The starting design is a nanobody against TnpV protein from Bacillota. Every structure and binding effect described here is computed, not measured.

Target: MELNFIKCGDYYVPDIKLKETNIRLGKWGRMRKEYLRLAQPITFSEMVLSETLYEHCAEIEETAKKRLEIIIPQLAKAYGVTEQLKAENQIEWVRQMNACVAQAEETIKGELIYC

Starting design: EVQLVESGGGVVQPGGSLRLSCAASGFTFPPRSMYWYRQAAGIERELIASILGSGSANYVDSVKGRFTISRDNSENTMYLQMNSLRAEDTGLYYCTAFAFERTGGRVRSDDYWGQGTLVTVSS

Structure prediction before any mutation:
């Protein structure tokens, strides 16, 4: 296996270590990691070198999942996405629930990912 | 000590306006997002508006076009400008915030709630 490096600001870090952390993270953790790599390269490099990157991104992953469990039902309630609607018009229920999820995910991006 | 203190509630006639304030204090890090909820008698609390640290705002349909949420990050205060008030807007209005805190060497997130401010819309 060829040992590769990637540039993060003024630093180079081993690509193998970054690939291993990708395997362990869900989508929110991976999204946070990629944002740090591109938009905050000094912070990213410090976390890689101090071996705290995975812990940070995993905490973001867990927090994002817990936040979604709170936000999605609140949006569904506010927009009337109920079991009654599902029974009366399942296609519309699915459409509105997908919109609630999309809005909740945009909130997560602003609260936890792109900051 | 972390506190959220709402103010600006009161009695107003239909069609009138009120401006609610929520002063946030004691936070180690500025709240990532802040929210307004309202609770009418006999009903569960409902989300009505949200605002991110960037200023990006969202509203539920029942208040869209009538209410405006804003925040002043330098004073750590959120506002809700309520125009064209209706009887169904009557209720207790809560400020909430999502923020990080440092506990035991870790950075964790939590939700914080104020005590609420009462808005009454009546003739």
């Amino acid at each position: 296996m060829e040992l590769n490096f990637i540039k993060c600001g003024d630093y180079y870090v081993p690509d193998i270590k970054l690939k291993e952390t990708n395997i362990r993270l869900g989508k929110w953790g991976r999204m946070r990691k990629e944002y740090l790599r591109l938009a905050q390269p000094i912070t990213f490099s410090e976390m890689v070198l101090s071996e705290t990157l995975y812990e940070h991104c995993a905490e973001i992953e867990e927090t994002a999942k817990k936040r979604l469990e709170i936000i999605i039902p609140q949006l569904a309630k506010a927009y009337g996405v109920t079991e009654q609607l599902k029974a009366e018009n399942q296609i519309e229920w699915v459409r509105q629930m997908n919109a609630c999820v999309a809005q909740a995910e945009e909130t997560i991006k602003g609260e936890l990912i792109y900051c | 000590e972390v506190q959220l203190v709402e103010s600006g509630g009161g009695v107003v006639q239909p069609g009138g306006s009120l401006r609610l304030s929520c002063a946030a204090s004691g936070f180690t890090f500025p709240p990532r997002s802040m929210y307004w909820y309202r609770q009418a008698a006999g009903i569960e609390r409902e989300l009505i508006a949200s605002i991110l640290g960037s200023g990006s705002a969202n509203y539920v349909d029942s208040v869209k076009g009538r209410f405006t949420i804003s925040r002043d990050n330098s004073e750590n205060t959120m506002y809700l400008q309520m125009n064209s008030l209706r009887a169904e807007d009557t209720g207790l209005y809560y400020c909430t915030a999502f923020a990080f805190e440092r506990t035991g060497g870790r950075v964790r997130s939590d939700d914080y709630w104020g005590q609420g401010t009462l808005v009454t819309v009546s003739s």

Numbering runs sequentially along each chain, not by an antibody scheme. The binder sits on a mostly helical surface. Its Ser33, Tyr35 and Phe98 gather around target Glu111, while Asp111 and Arg106 in CDR3 form salt bridges with target Arg67 and Glu59. Its framework meets target Gln74, Lys77 and Tyr79. Each design is made from the best so far, called the reference, and compared with it.

Would G53A, at a CDR2 glycine with no steady target contact, be a gain or a loss for binding?

Result: Neither one, by prediction, so the reference stays. The added methyl group finds no lasting partner.

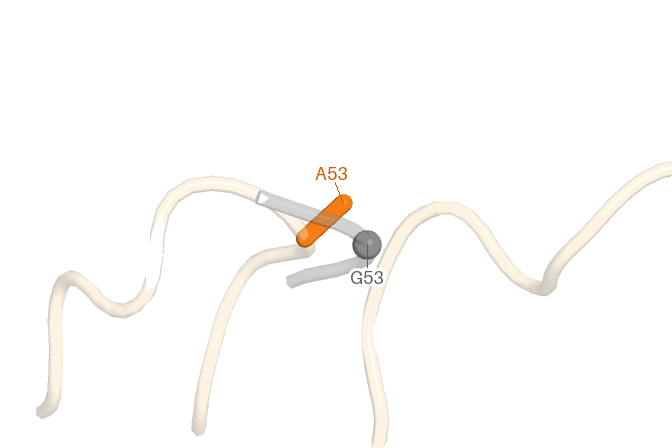
G53A, with no target residue near enough to draw; close-ups show old side chains gray, new ones orange and target residues blue. Only one of the repeated predictions is pictured each time, with dashes for its possible hydrogen bonds; the text follows the consensus of the predictions, so the two can differ.

Phe98 in CDR3 rests against target Arg67, Glu111 and Leu112. How would affinity compare with F98Q alone?

Result: Predicted affinity is far lower, and no reliable pose emerges. Polar glutamine probably cannot replace the ring's broad nonpolar surface.

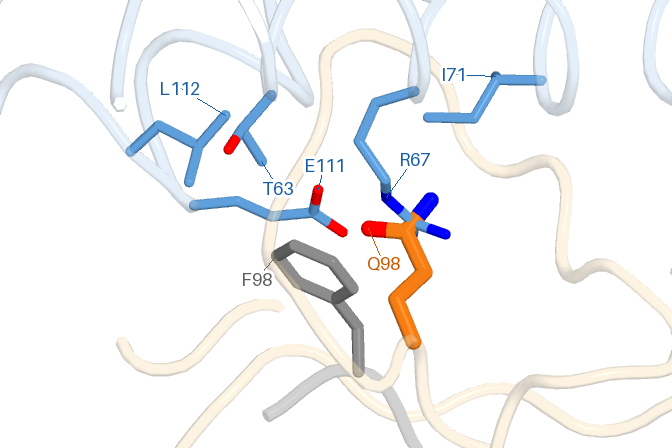
F98Q laid onto the earlier pose, near target Arg67, Glu111 and Leu112.

Binder Ser33 hydrogen-bonds to target Glu111, and binder Asn58 grazes target Gln103. Is S33G/N58K bad news for binding?

Result: Yes, predicted binding is worse. Losing the serine hydroxyl may matter, but the pose is uncertain and neither substitution is isolated.

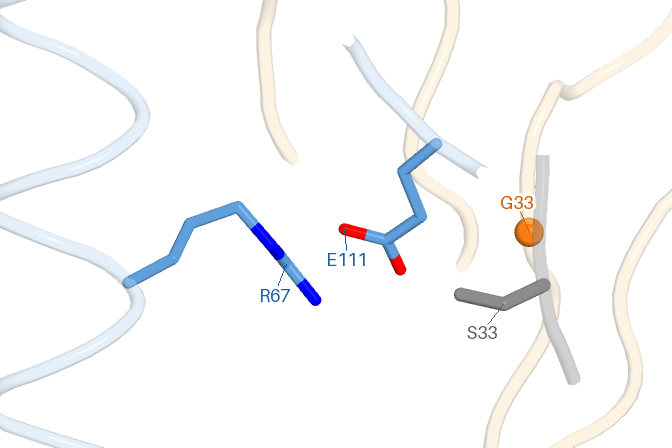
S33G beside target Arg67 and Glu111.

Does S33G/T103G, removing that same serine and a CDR3 threonine with no stable contact, weaken or strengthen the grip?

Result: It weakens the predicted grip and leaves the pose unsettled. Two new glycines may make the loops too flexible.

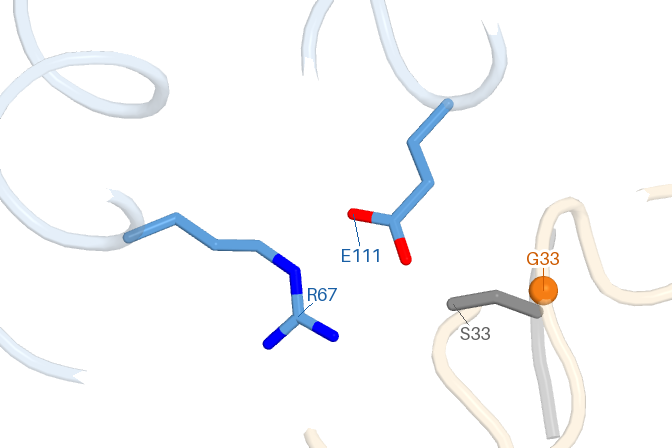
S33G with target Arg67 and Glu111.

Does S33G/R102W, again removing the serine bonded to target Glu111, along with a CDR3 arginine lacking a steady partner, leave binding better or worse?

Result: Better, by prediction, and this becomes the reference. Trp102 lies against target Met47 and His56, while Gly33 only brushes Glu111. Binder Phe100 gains target Ile60 and Cys115, and binder Val107 gains a backbone hydrogen bond to target Glu59. The large indole plausibly supplies useful packing, though neither substitution is tested alone.

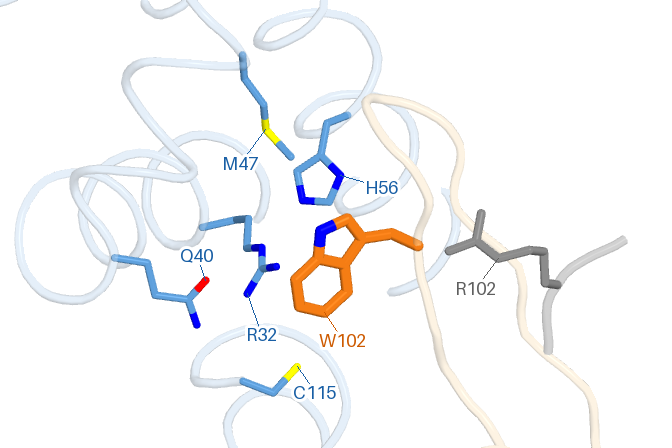
R102W, with the old binder laid onto the new pose, near target Arg32, Met47 and His56.

Binder Leu52 touches target Glu111, which Phe98 covers along with Arg67 and Leu112. After L52Y/F98R, how well does the design bind?

Result: It is expected to bind far less well, and its placement is unclear. A positive charge beside target Arg67 may be costly, although the bulkier Tyr52 could contribute.

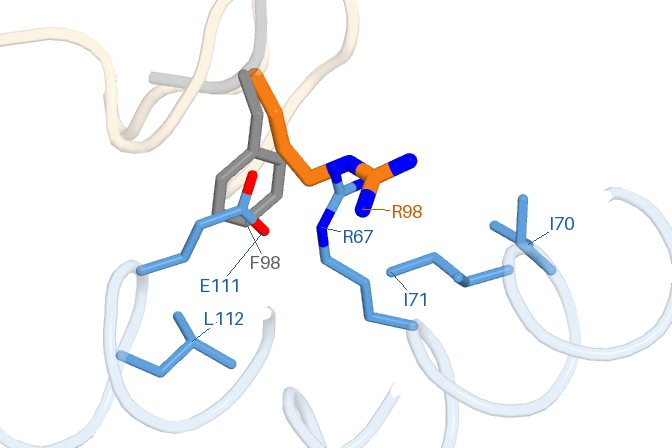
F98R laid onto the earlier pose, near target Arg67, Glu111 and Leu112.

Arg32 in CDR1 leans on target Glu111 and Cys115. Would R32K be a gain or a loss?

Result: A predicted gain, and it is carried forward. Lys32 keeps both partners, and binder Trp102 now reaches the target's own Arg32. The slimmer cation may let the loops settle more closely.

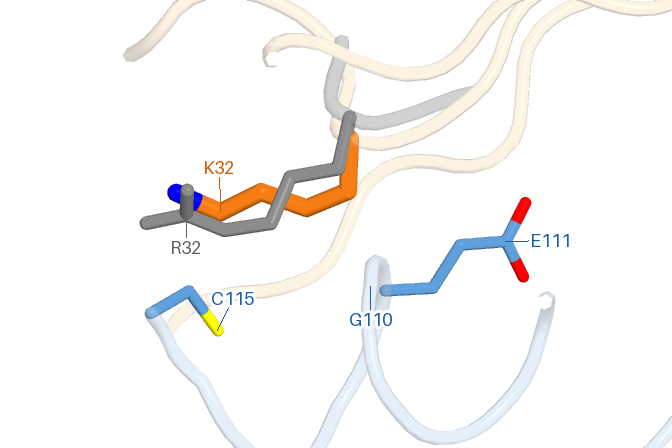
R32K beside target Gly110, Glu111 and Cys115.

Imagine only F98H, changing the ring that lies on target Arg67, Glu111 and Leu112. How would affinity compare?

Result: Computed affinity is far below the reference, with no dependable pose. Histidine is smaller and more polar, which suggests that aromaticity alone is not enough.

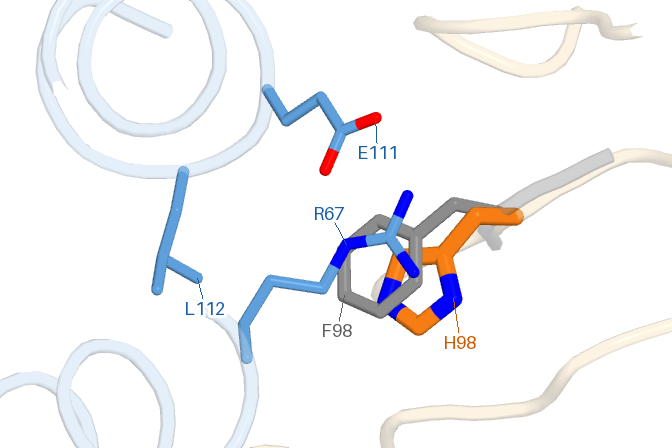
F98H with target Arg67, Glu111 and Leu112.

Tyr35 in CDR1 hydrogen-bonds to target Arg67 and Glu111. Is Y35Q bad news?

Result: Yes, very bad news in the prediction, and the pose is unresolved. Glutamine can form hydrogen bonds, but probably lacks the reach and rigidity to serve both partners.

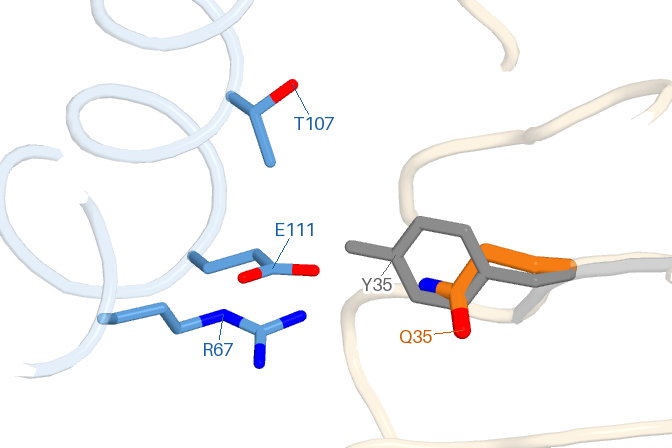
Y35Q laid onto the earlier pose, near target Arg67, Thr107 and Glu111.

The backbone of Gly105 in CDR3 hydrogen-bonds to target His56. Does G105I weaken or strengthen the grip?

Result: It weakens the modelled grip. Ile105 meets target Thr52 and Glu55, but the backbone bond goes, and binder Trp102 and Val107 lose target Cys115 and Ile60, respectively. A branched side chain may distort a turn that suits glycine.

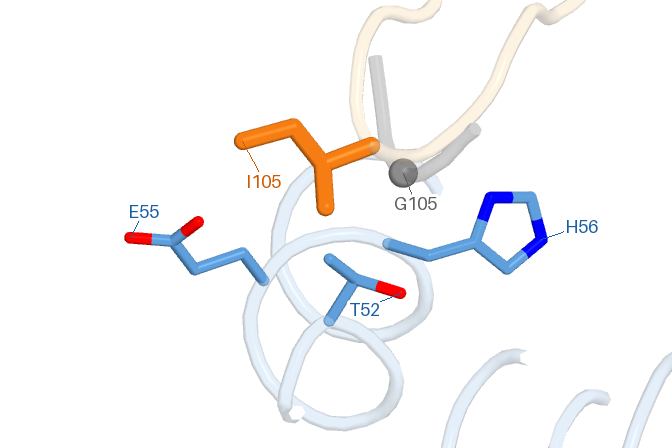
G105I beside target Thr52, Glu55 and His56.

Binder Asp111 forms a salt bridge with target Arg67. Does D111E leave binding better or worse?

Result: Neither; predicted binding is about equal, and aspartate stays. The longer side chain keeps the bridge, so either acid seems to serve.

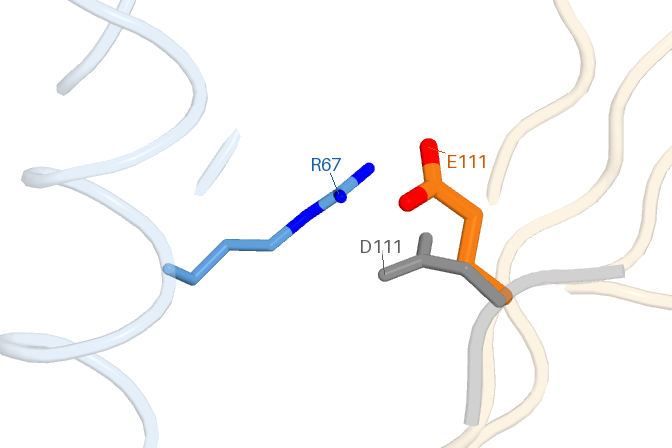
D111E with target Arg67.

Binder Phe98 contacts target Arg67, Glu111 and Leu112, while binder Ser109 skims target Thr63. After F98Y/S109R, how well does the design bind?

Result: Far less well, by prediction, with no trustworthy pose. The extra hydroxyl may fit poorly, or the new arginine may repel target Arg67; the two effects cannot be separated.

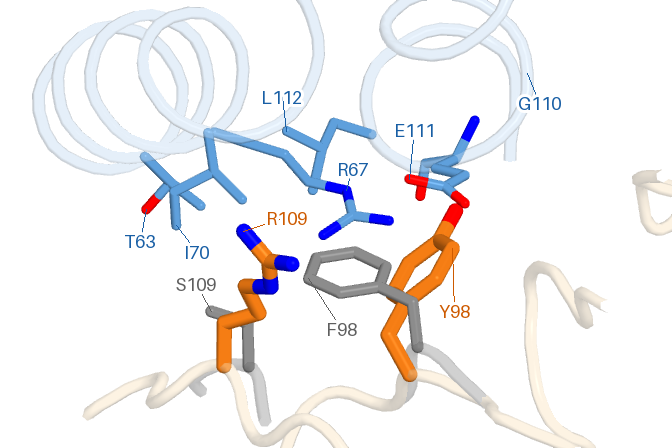
F98Y/S109R laid onto the earlier pose, near target Thr63, Arg67, Glu111 and Leu112.

Would Y35N/F98R, replacing both binder rings that engage target Arg67 and Glu111, be a gain or a loss?

Result: A large predicted loss, without a clear pose. Asparagine is probably too short for tyrosine's bonds, and arginine too polar for phenylalanine's packing, though their shares are unknown.

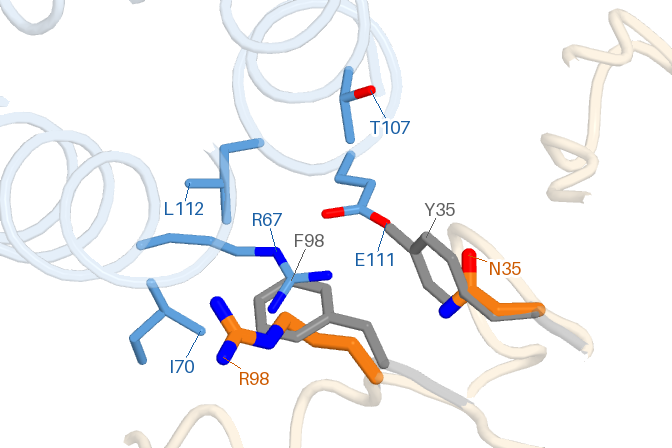
Y35N/F98R laid onto the earlier pose, near target Arg67, Thr107, Glu111 and Leu112.

Asp110 in CDR3 has no persistent target contact. How would affinity compare with only D110E?

Result: Predicted affinity is roughly unchanged, and the reference stays. The new glutamate also finds no partner, although binder Gly105 now bonds backbone to backbone with target His56.

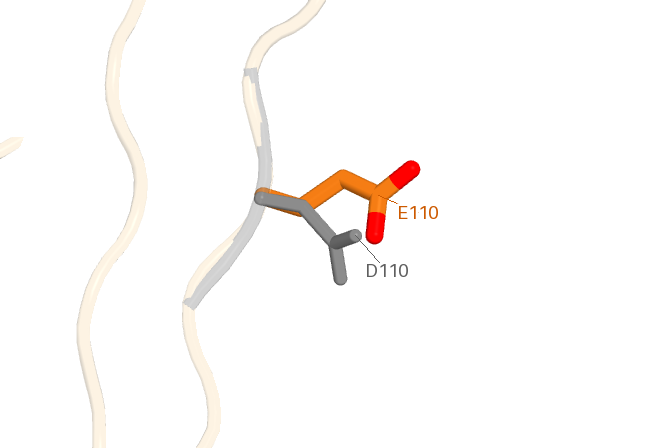
D110E, with no target residue near enough to draw.

Binder Lys32 rests on target Glu111 and Cys115, and binder Asp111 pairs with target Arg67. Is K32R/D111E bad news?

Result: Yes, computed binding is worse. The restored arginine keeps those contacts and hydrogen-bonds to the backbone of target Gly110, but the new glutamate hardly reaches Arg67. Since D111E alone is neutral and R32K helps, the return to arginine is the likelier cause.

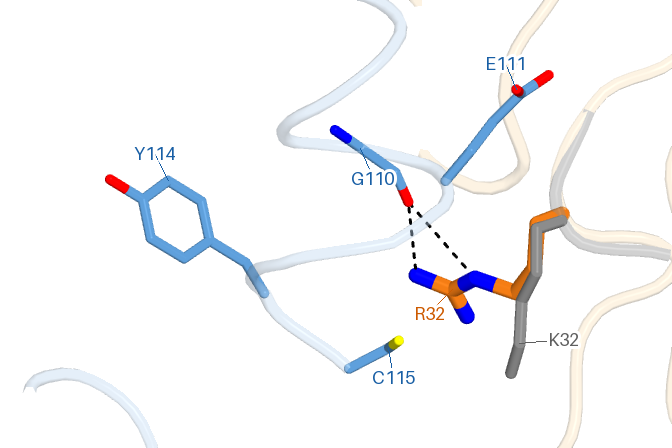
K32R beside target Gly110, Glu111 and Cys115.

Binder Gly33 lightly touches target Glu111, and binder Tyr35 bonds to both Glu111 and Arg67. Does G33Q/Y35I weaken or strengthen the grip?

Result: It greatly weakens the predicted grip, leaving the pose in doubt. Isoleucine's side chain cannot hydrogen-bond, and glutamine may crowd the site; either could be responsible.

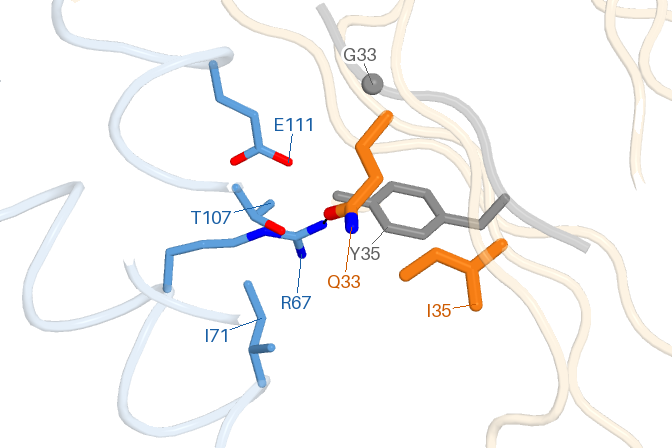
G33Q/Y35I with target Arg67, Thr107 and Glu111.

Val107 in CDR3 nestles against target Glu59 and Ile60, its backbone bonding to Glu59. Does V107K leave binding better or worse?

Result: Worse, by prediction. Lys107 gains a salt bridge to Glu59 but loses the backbone bond and Ile60. Binder Trp102 trades target Arg32 and Cys115 for Glu55 and Glu59. The charge pair apparently does not repay the disturbed packing.

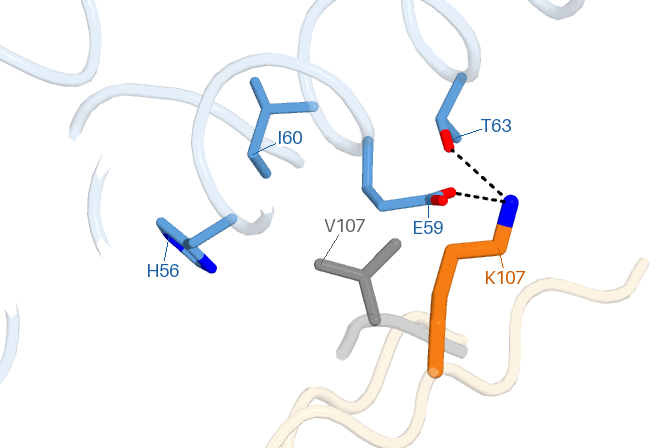
V107K beside target His56, Glu59, Ile60 and Thr63.

Phe100 in CDR3 presses on target Ile60, Leu112 and Cys115. After F100A, how well does the design bind?

Result: It is expected to bind better, and becomes the reference. Ala100 only grazes Leu112, but binder Trp102 now reaches Ile60. Removing one ring probably gives the other room to sit more snugly.

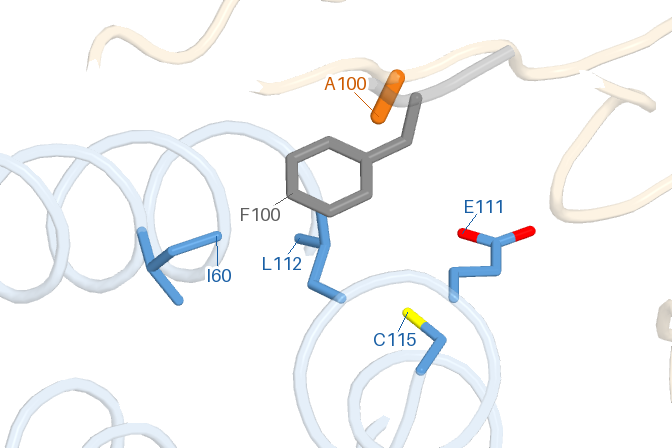
F100A with target Ile60, Leu112 and Cys115.

The best design overall carries R32K/S33G/F100A/R102W. It is predicted to bind far better than the start, with a confidently modelled interface.

Final design: EVQLVESGGGVVQPGGSLRLSCAASGFTFPPKGMYWYRQAAGIERELIASILGSGSANYVDSVKGRFTISRDNSENTMYLQMNSLRAEDTGLYYCTAFAAEWTGGRVRSDDYWGQGTLVTVSS

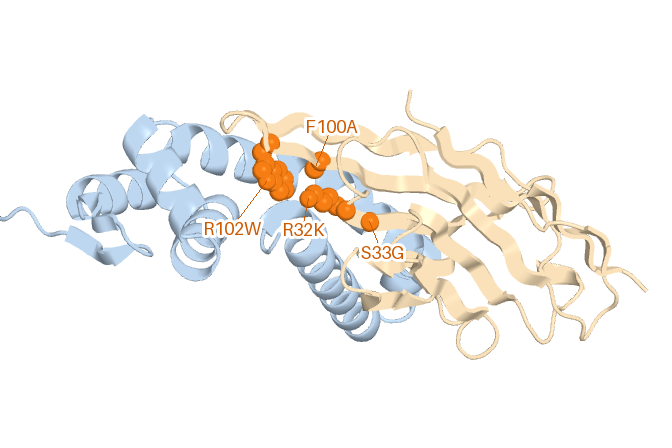
The final complex, with the target pale blue, the binder pale orange and side chains that differ from the start as orange spheres.

What does this target want from a binder? The predictions favor Tyr35 and Phe98 at target Arg67 and Glu111, one supplying a hydroxyl on a rigid ring and the other a nonpolar face. Every design replacing either fares far worse. Nearby, they prefer lysine to arginine at binder position 32 and accept either acid at binder position 111. The framework contacts with target Gln74, Lys77 and Tyr79 persist but go untested.

In CDR3, the predictions favor Trp102 against target Arg32, His56, Ile60, Leu112 and Cys115, with a small residue at binder position 100. They also favor Gly105 and Val107, whose backbones bond to target His56 and Glu59. Bulk or charge that costs those bonds is best avoided, and conservative substitutions at binder positions 53 and 110, which lack steady contacts, offer little.